Engineer: The target is a DUF5348 domain-containing protein from Bacillus, possibly just one domain of it: MSNEFKQLLDLAKELAPKLQKFSELYEDVERVTSPSELTMEERYQLNVLLRVGEKLDDASYGLNNMVKPVQTSGTLEKNYETGRYEVNGISLSSGYPVEYLSELDKCYIPSRIEHNGDDYYIVALGREEDIDGVRVRIKK

The starting nanobody, numbered sequentially like the target, is: QVQLQESGGGLVQAGGSLRLSCAASGSILRFYTLTWYRQAPGKQREWVATMNPEGEINYASSVEGRFTLSRDNAKNTVYLQMNSLKPEDTAVYYCNLMRYGNEYWGQGTQVTVSS

Modelled complex:
Amino acid sequence: MSNEFKQLLDLAKELAPKLQKFSELYEDVERVTSPSELTMEERYQLNVLLRVGEKLDDASYGLNNMVKPVQTSGTLEKNYETGRYEVNGISLSSGYPVEYLSELDKCYIPSRIEHNGDDYYIVALGREEDIDGVRVRIKK
Amino acid sequence: QVQLQESGGGLVQAGGSLRLSCAASGSILRFYTLTWYRQAPGKQREWVATMNPEGEINYASSVEGRFTLSRDNAKNTVYLQMNSLKPEDTAVYYCNLMRYGNEYWGQGTQVTVSS
Repeated sequence: MSNEFKQLLDLAKELAPKLQKFSELYEDVERVTSPSELTMEERYQLNVLLRVGEKLDDASYGLNNMVKPVQTSGTLEKNYETGRYEVNGISLSSGYPVEYLSELDKCYIPSRIEHNGDDYYIVALGREEDIDGVRVRIKK
Repeated sequence: QVQLQESGGGLVQAGGSLRLSCAASGSILRFYTLTWYRQAPGKQREWVATMNPEGEINYASSVEGRFTLSRDNAKNTVYLQMNSLKPEDTAVYYCNLMRYGNEYWGQGTQVTVSS
């Protein structure tokens, strides 16, 4: 690991709790704020914060999830009675986060499960890729 | 905390239409993977349609062309428009939200399609 990589990793760990706080406030502000009660400049600021907040919320999740321990890992198997995939007794549904082992990248890639109309797939692996037998891990 | 309320179910004759609603409080729907499931008596809960945070919509083949999913961000509500209903569509319909492993379910709304 280079010195630059170590510095970036350390900085990411410092940023994660601040991003989490931003994300918590961002969701509260969007939920409770009525734009009709704001000045023109405050409406502008709200718009900017909400647009930036969407991006920072994803970053907050990514950085905080990076350091979480692995809950379980295993091979996806389709349950033909439910049509859902399972790993170690955990049934996965649309939107469920997973990390899959990429042979090309030689590491786990964070992603999620979605449904394409015919079957479930892993977003980062591709809509048309069969995921039965793919090695995955789940973080809590 | 996130609360979901489904509505719009009822009894309808075959060929008729219903519009289901899923209204959320305590959350912002566009950030979630929103899924409609249904469960007929004696059957497993089955996937019907999903809207992901990127706005992509996918439908089960059994409903594609008949059901339409849409979202009203101002009302924080998602709609499932169900046209050309068939007796096979009879089920309890559930709204589900998923984000970052956090999952929320509504109570369900009954749809009954008579022949």

Analyst: All structures and binding outcomes here are computed predictions, not measurements.

Engineer: What happens with G26W in the binder's CDR1 together with M98Q in CDR3?

Analyst: Predicted binding is about the same, so the baseline stays. G26 only grazes the target's R31, and tryptophan finds no lasting partner. Q98 keeps methionine's packing against the target's S94, G95 and Y96, and its amide adds a hydrogen bond to S93. The binder's S27 gains a hydrogen bond to the target's E30, while the binder's F31 leaves the target's Y26. These changes may offset one another.

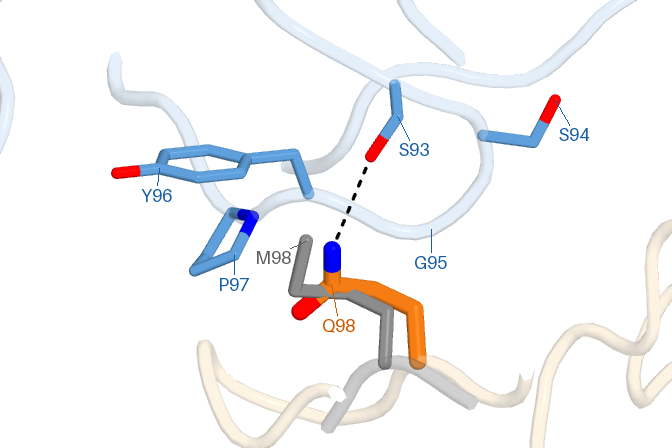
M98Q beside the target's S93 to P97, with the old side chain gray, the new one orange and target residues blue. The close-ups each come from a single predicted structure, whose polar contacts are dashed; the text counts only contacts that most of the models share.

Engineer: How does N58Y in CDR2 fare?

Analyst: It is predicted to bind worse. The binder's asparagine hydrogen bonds to the target's H115 backbone and R127, and rests against N116. The tyrosine variant has no reliable pose, so its contacts are unknown, but a large ring may not fit where a compact amide does.

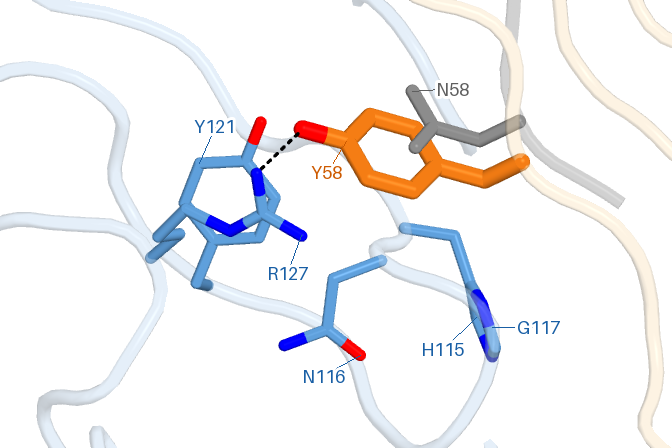
N58Y with the target's H115, N116, G117, Y121 and R127.

Engineer: And S27R in CDR1 with P53A in CDR2?

Analyst: Predicted affinity hardly moves, and neither is kept. The binder's S27 only brushes the target's R31, whereas arginine lies against the target's E27 without forming a salt bridge. Alanine gives up proline's faint contact with the target's R112. Neither original residue appears to contribute much.

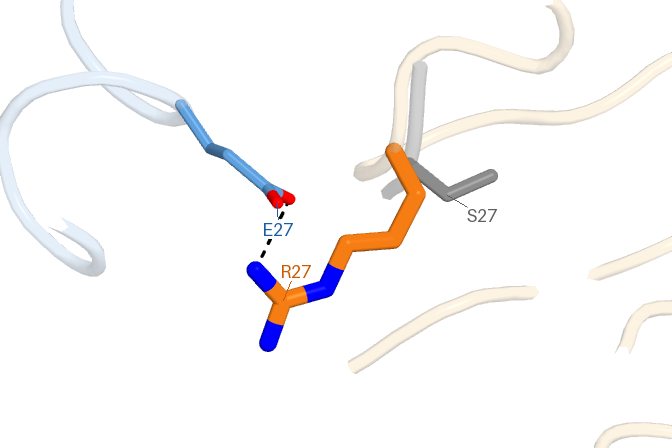
S27R with the target's E27.

Engineer: What about R30V in CDR1?

Analyst: That mutation is computed to be unfavorable. The binder's R30 forms salt bridges with E30 and E54 on the target's helices. Valine is short and uncharged and cannot replace them, which probably explains why the variant has no dependable placement.

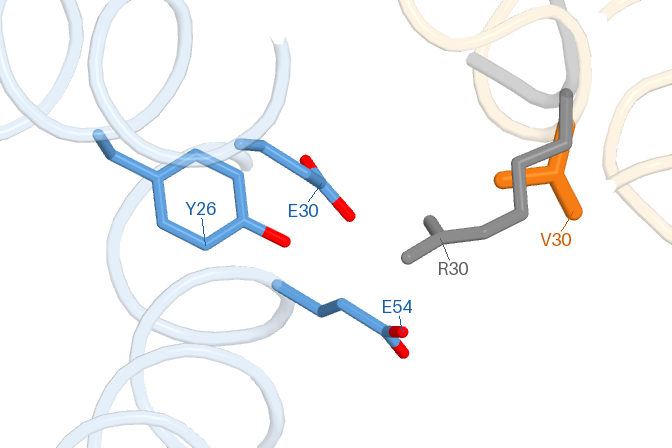
R30V with the target's Y26, E30 and E54.

Engineer: What comes of G26A in CDR1 plus Y100P in CDR3?

Analyst: Predicted binding is weaker, and the pose is uncertain. The binder's G26 is peripheral, but its Y100 hydrogen bonds to the target's D57 and D58 and leans on Y61. Proline cannot donate those bonds and constrains the backbone. That makes it the likelier cause, although this variant doesn't separate the mutations.

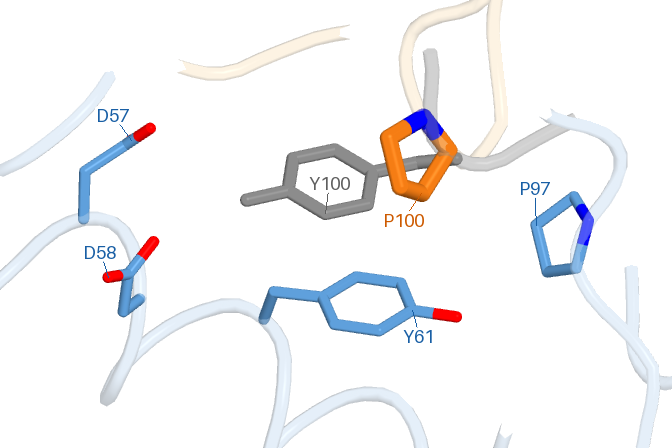
Y100P with the target's D57, D58, Y61 and P97.

Engineer: What does E56F do in CDR2?

Analyst: It lowers predicted affinity. The binder's glutamate pairs with R127 in a target loop, and phenylalanine removes the charge needed for that salt bridge. No trustworthy pose emerges, and the likely reading is that an aromatic ring is a poor substitute for the acid.

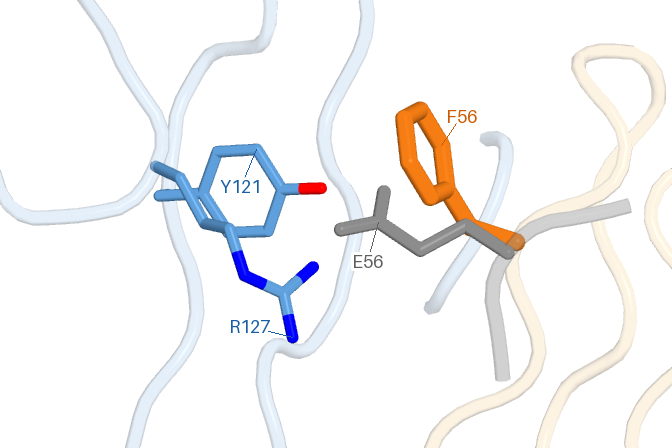
E56F with the target's Y121 and R127.

Engineer: Take T50P in CDR2 with Y100D in CDR3.

Analyst: The pair is predicted to bind worse, with no settled pose. The binder's T50 only skims the target's S94 and E114, but proline could disturb the local backbone. Aspartate replaces Y100's hydrogen bond donor with a negative charge that the target's D57 and D58 would be expected to repel. Either mutation could be responsible.

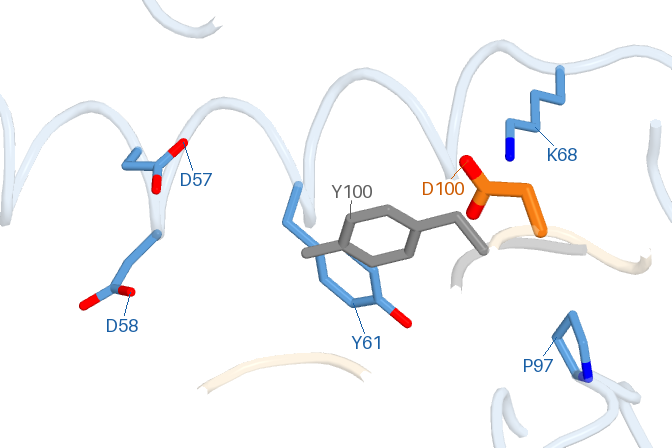
Y100D with the target's D57, D58, Y61, K68 and P97.

Engineer: How about R99D in CDR3?

Analyst: Predicted binding weakens. The binder's R99 makes salt bridges to the target's E27 and D57. Aspartate removes them and brings a like charge toward those acids. Repulsion is a plausible cause, though the variant's placement is too uncertain to show it.

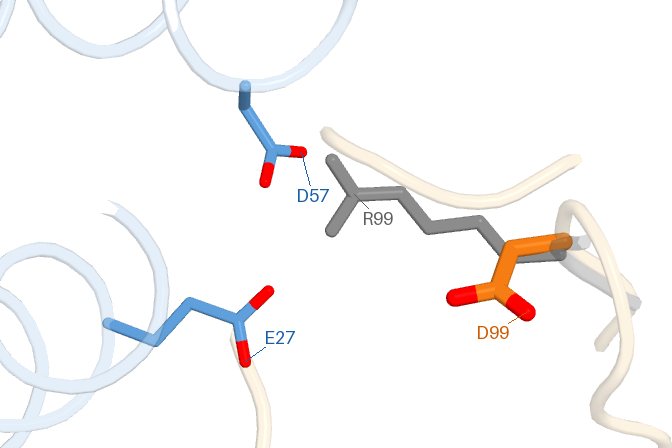
R99D laid onto the earlier design's pose, with the target's E27 and D57.

Engineer: Back in CDR2, what does N58R give?

Analyst: Predicted affinity is lower, again without a credible pose. Arginine can donate hydrogen bonds, but it is much longer than asparagine and would bring positive charge near the target's R127. Since tyrosine is also unfavorable, the site by the target's H115 and N116 seems to prefer a small polar side chain.

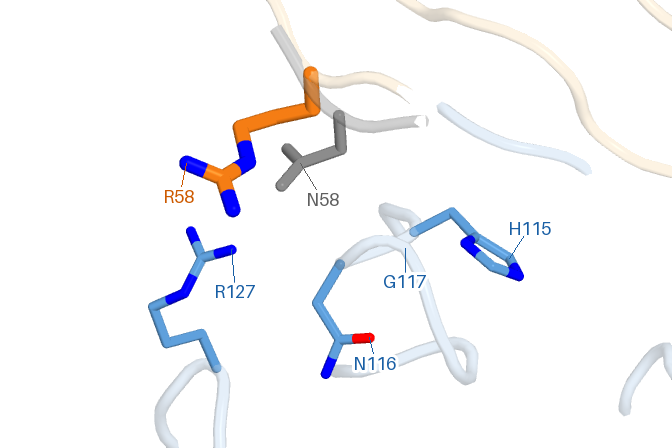
N58R with the target's H115, N116, G117 and R127.

Engineer: And Y100M alone?

Analyst: It is computed to be unfavorable. Methionine could in principle lie against the target's Y61, but it has nothing like tyrosine's hydroxyl to offer D57 and D58. The pose is unresolved, and I infer that hydrophobic bulk alone is insufficient here.

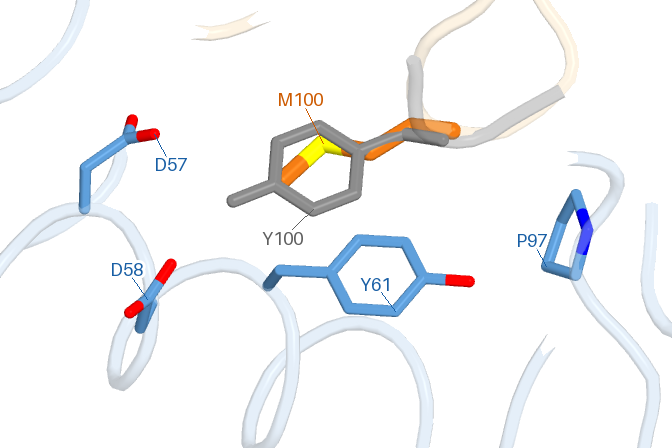
Y100M with the target's D57, D58, Y61 and P97.

Engineer: What about Y100R?

Analyst: Predicted binding is stronger, and this variant becomes the baseline. Where tyrosine makes hydrogen bonds to the target's D57 and D58, arginine forms salt bridges, while also resting against D57 and Y61. It probably suits this helix because its long chain preserves the packing and its charged tip complements the acids.

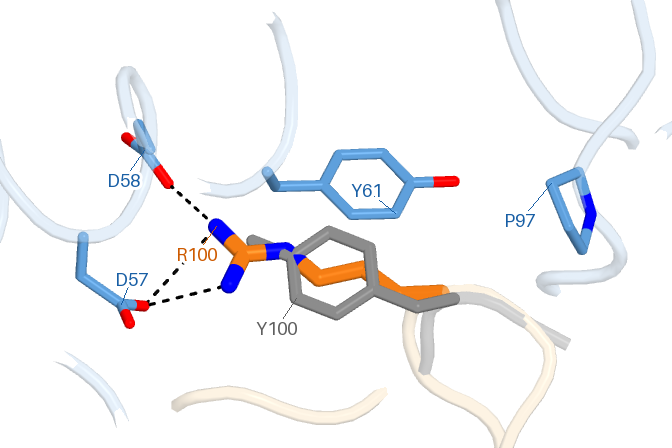
Y100R with the target's D57, D58, Y61 and P97.

Engineer: With R100 in place, what does L29K in CDR1 do?

Analyst: It is predicted to bind better and joins the baseline. Leucine has no persistent contact, whereas lysine forms a salt bridge with the target's E30. The binder's R30 trades its bridge to the target's E54 for one to E27, and settles against the target's Y26 and E27. Meanwhile, the binder's I28 and F31 come away from the target's E30 and E54, respectively. Extra positive charge facing an acidic surface may explain the gain, though the loop's rearrangement could matter too.

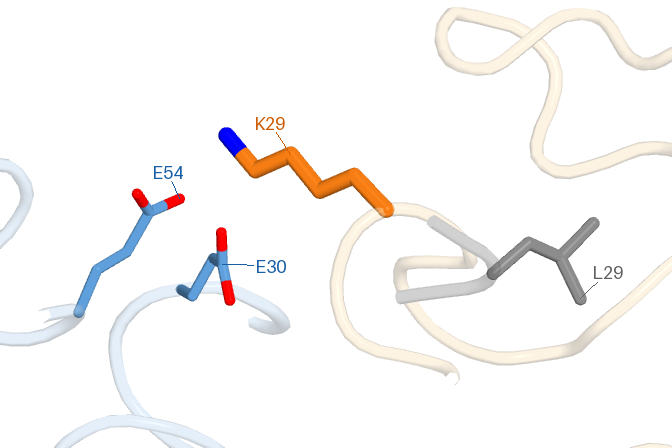
L29K with the target's E30 and E54, the old binder laid onto the new pose.

Engineer: How does R100G compare?

Analyst: Predicted affinity drops, so arginine stays. Glycine loses the salt bridges to the target's D57 and D58, the hydrogen bond to D57's backbone and the packing, leaving only glancing contact with Y61, K68 and P97. The binder's R99 also parts from the target's E27, and the binder's E103 from the target's S93. R100 may therefore help position the rest of CDR3.

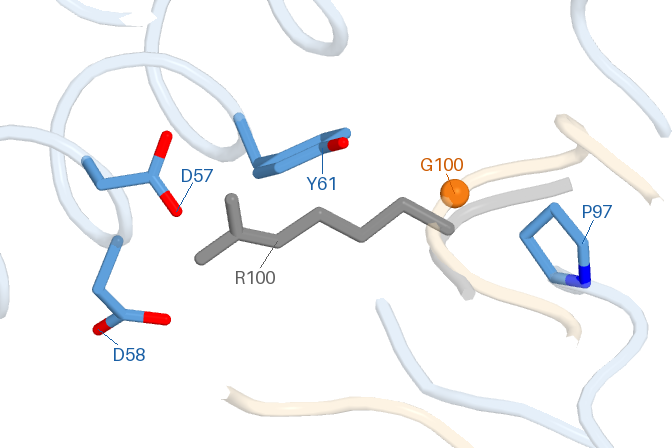
R100G with the target's D57, D58, Y61 and P97.

Engineer: And R99N, next door?

Analyst: Predicted binding is essentially unchanged, and the baseline keeps R99. Asparagine loses the salt bridges to the target's E27 and D57 and makes no stable contact. The binder's R30 moves from the target's Y26 and E27 back to E54, and the binder's F31 meets the target's D58, which may compensate. This suggests that R99D suffers from its negative charge more than from the missing arginine, although that variant comes from an earlier baseline.

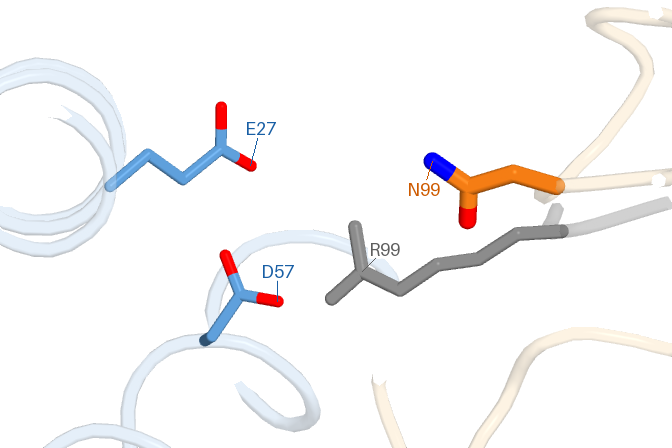
R99N with the target's E27 and D57.

Engineer: What is the effect of S27V in CDR1?

Analyst: It is computed to be roughly neutral and isn't carried forward. Serine just brushes the target's E30, and valine holds no contact. The binder's R30 lets go of the target's Y26 and E27, while the binder's F31 returns to the target's E54. CDR1 seems to have several comparable arrangements on these helices.

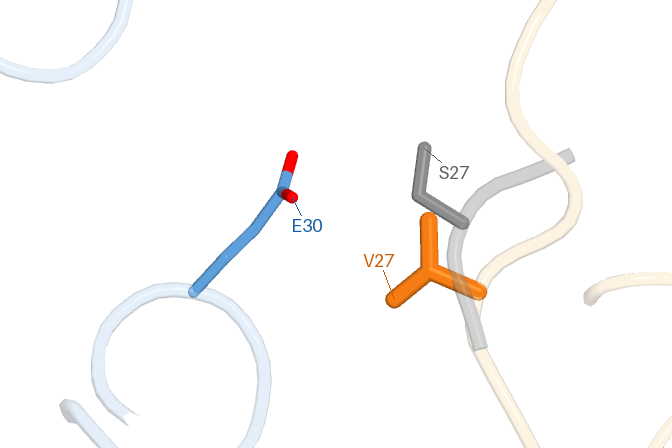
S27V with the target's E30.

Engineer: What about T50S with P53Y, both in CDR2?

Analyst: Predicted affinity is higher, and both enter the baseline. The binder's position 50 remains marginal, grazing the target's H115 instead of S94 and E114. Tyrosine lies against the target's R112, as proline does in the previous baseline, and its aromatic face may suit arginine better. The binder's framework W47 gains a hydrogen bond to the target's S94, and the binder's M98 regains contact with that serine. The smaller S50 might make room for this, but neither mutation can be credited alone.

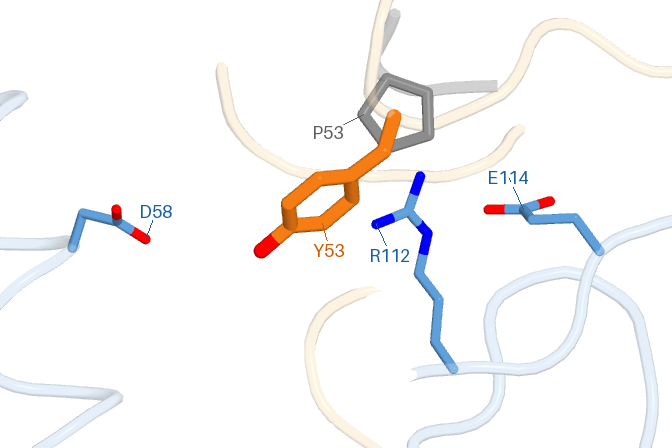
P53Y with the target's D58, R112 and E114.

Engineer: Which design comes out best overall?

Analyst: The one carrying L29K, T50S, P53Y and Y100R. It is predicted to bind far better than the start, with moderate confidence in the interface. Its sequence is: QVQLQESGGGLVQAGGSLRLSCAASGSIKRFYTLTWYRQAPGKQREWVASMNYEGEINYASSVEGRFTLSRDNAKNTVYLQMNSLKPEDTAVYYCNLMRRGNEYWGQGTQVTVSS

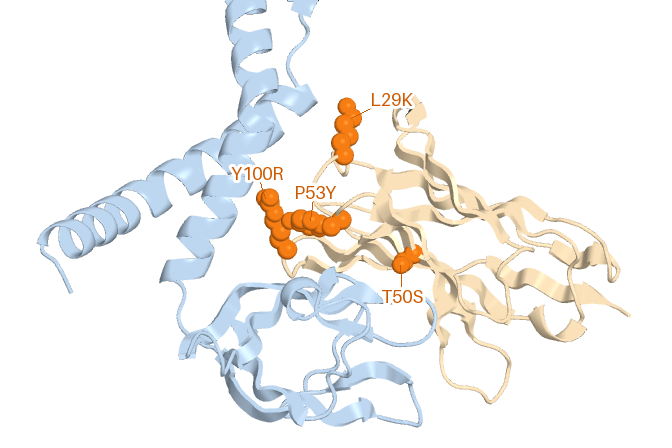
The whole final complex, with the target pale blue, the binder pale orange and side chains that differ from the start as orange spheres.

Engineer: So what does this target want from a binder?

Analyst: The predictions favor positive charge facing its acidic helices. The binder's R100 pairs with the target's D57 and D58 and rests on Y61, while the binder's R30 pairs with the target's E30. Lysine at binder position 29 is favored too, although its salt bridge doesn't persist in the final model. The binder's R99 reaches the target's E27 and D57, but asparagine is tolerated there.

Across the target's strands and loops, the preference changes. The binder's E54 and E56 meet the target's R112 and R127, respectively, and the binder's compact N58 fits by N116 and R127. The binder's T33, W47 and M98 cover the target's surface around S94 to Y96 and E114 to G117, and Y53 against the target's R112 is favored in combination with S50. Binder positions 26 and 27 look permissive.

The predictions argue against an acid at binder position 99 and probably at 100, against glycine or methionine at 100, against bulky residues at 58, and against trading the charges at 30 or 56 for hydrophobic side chains.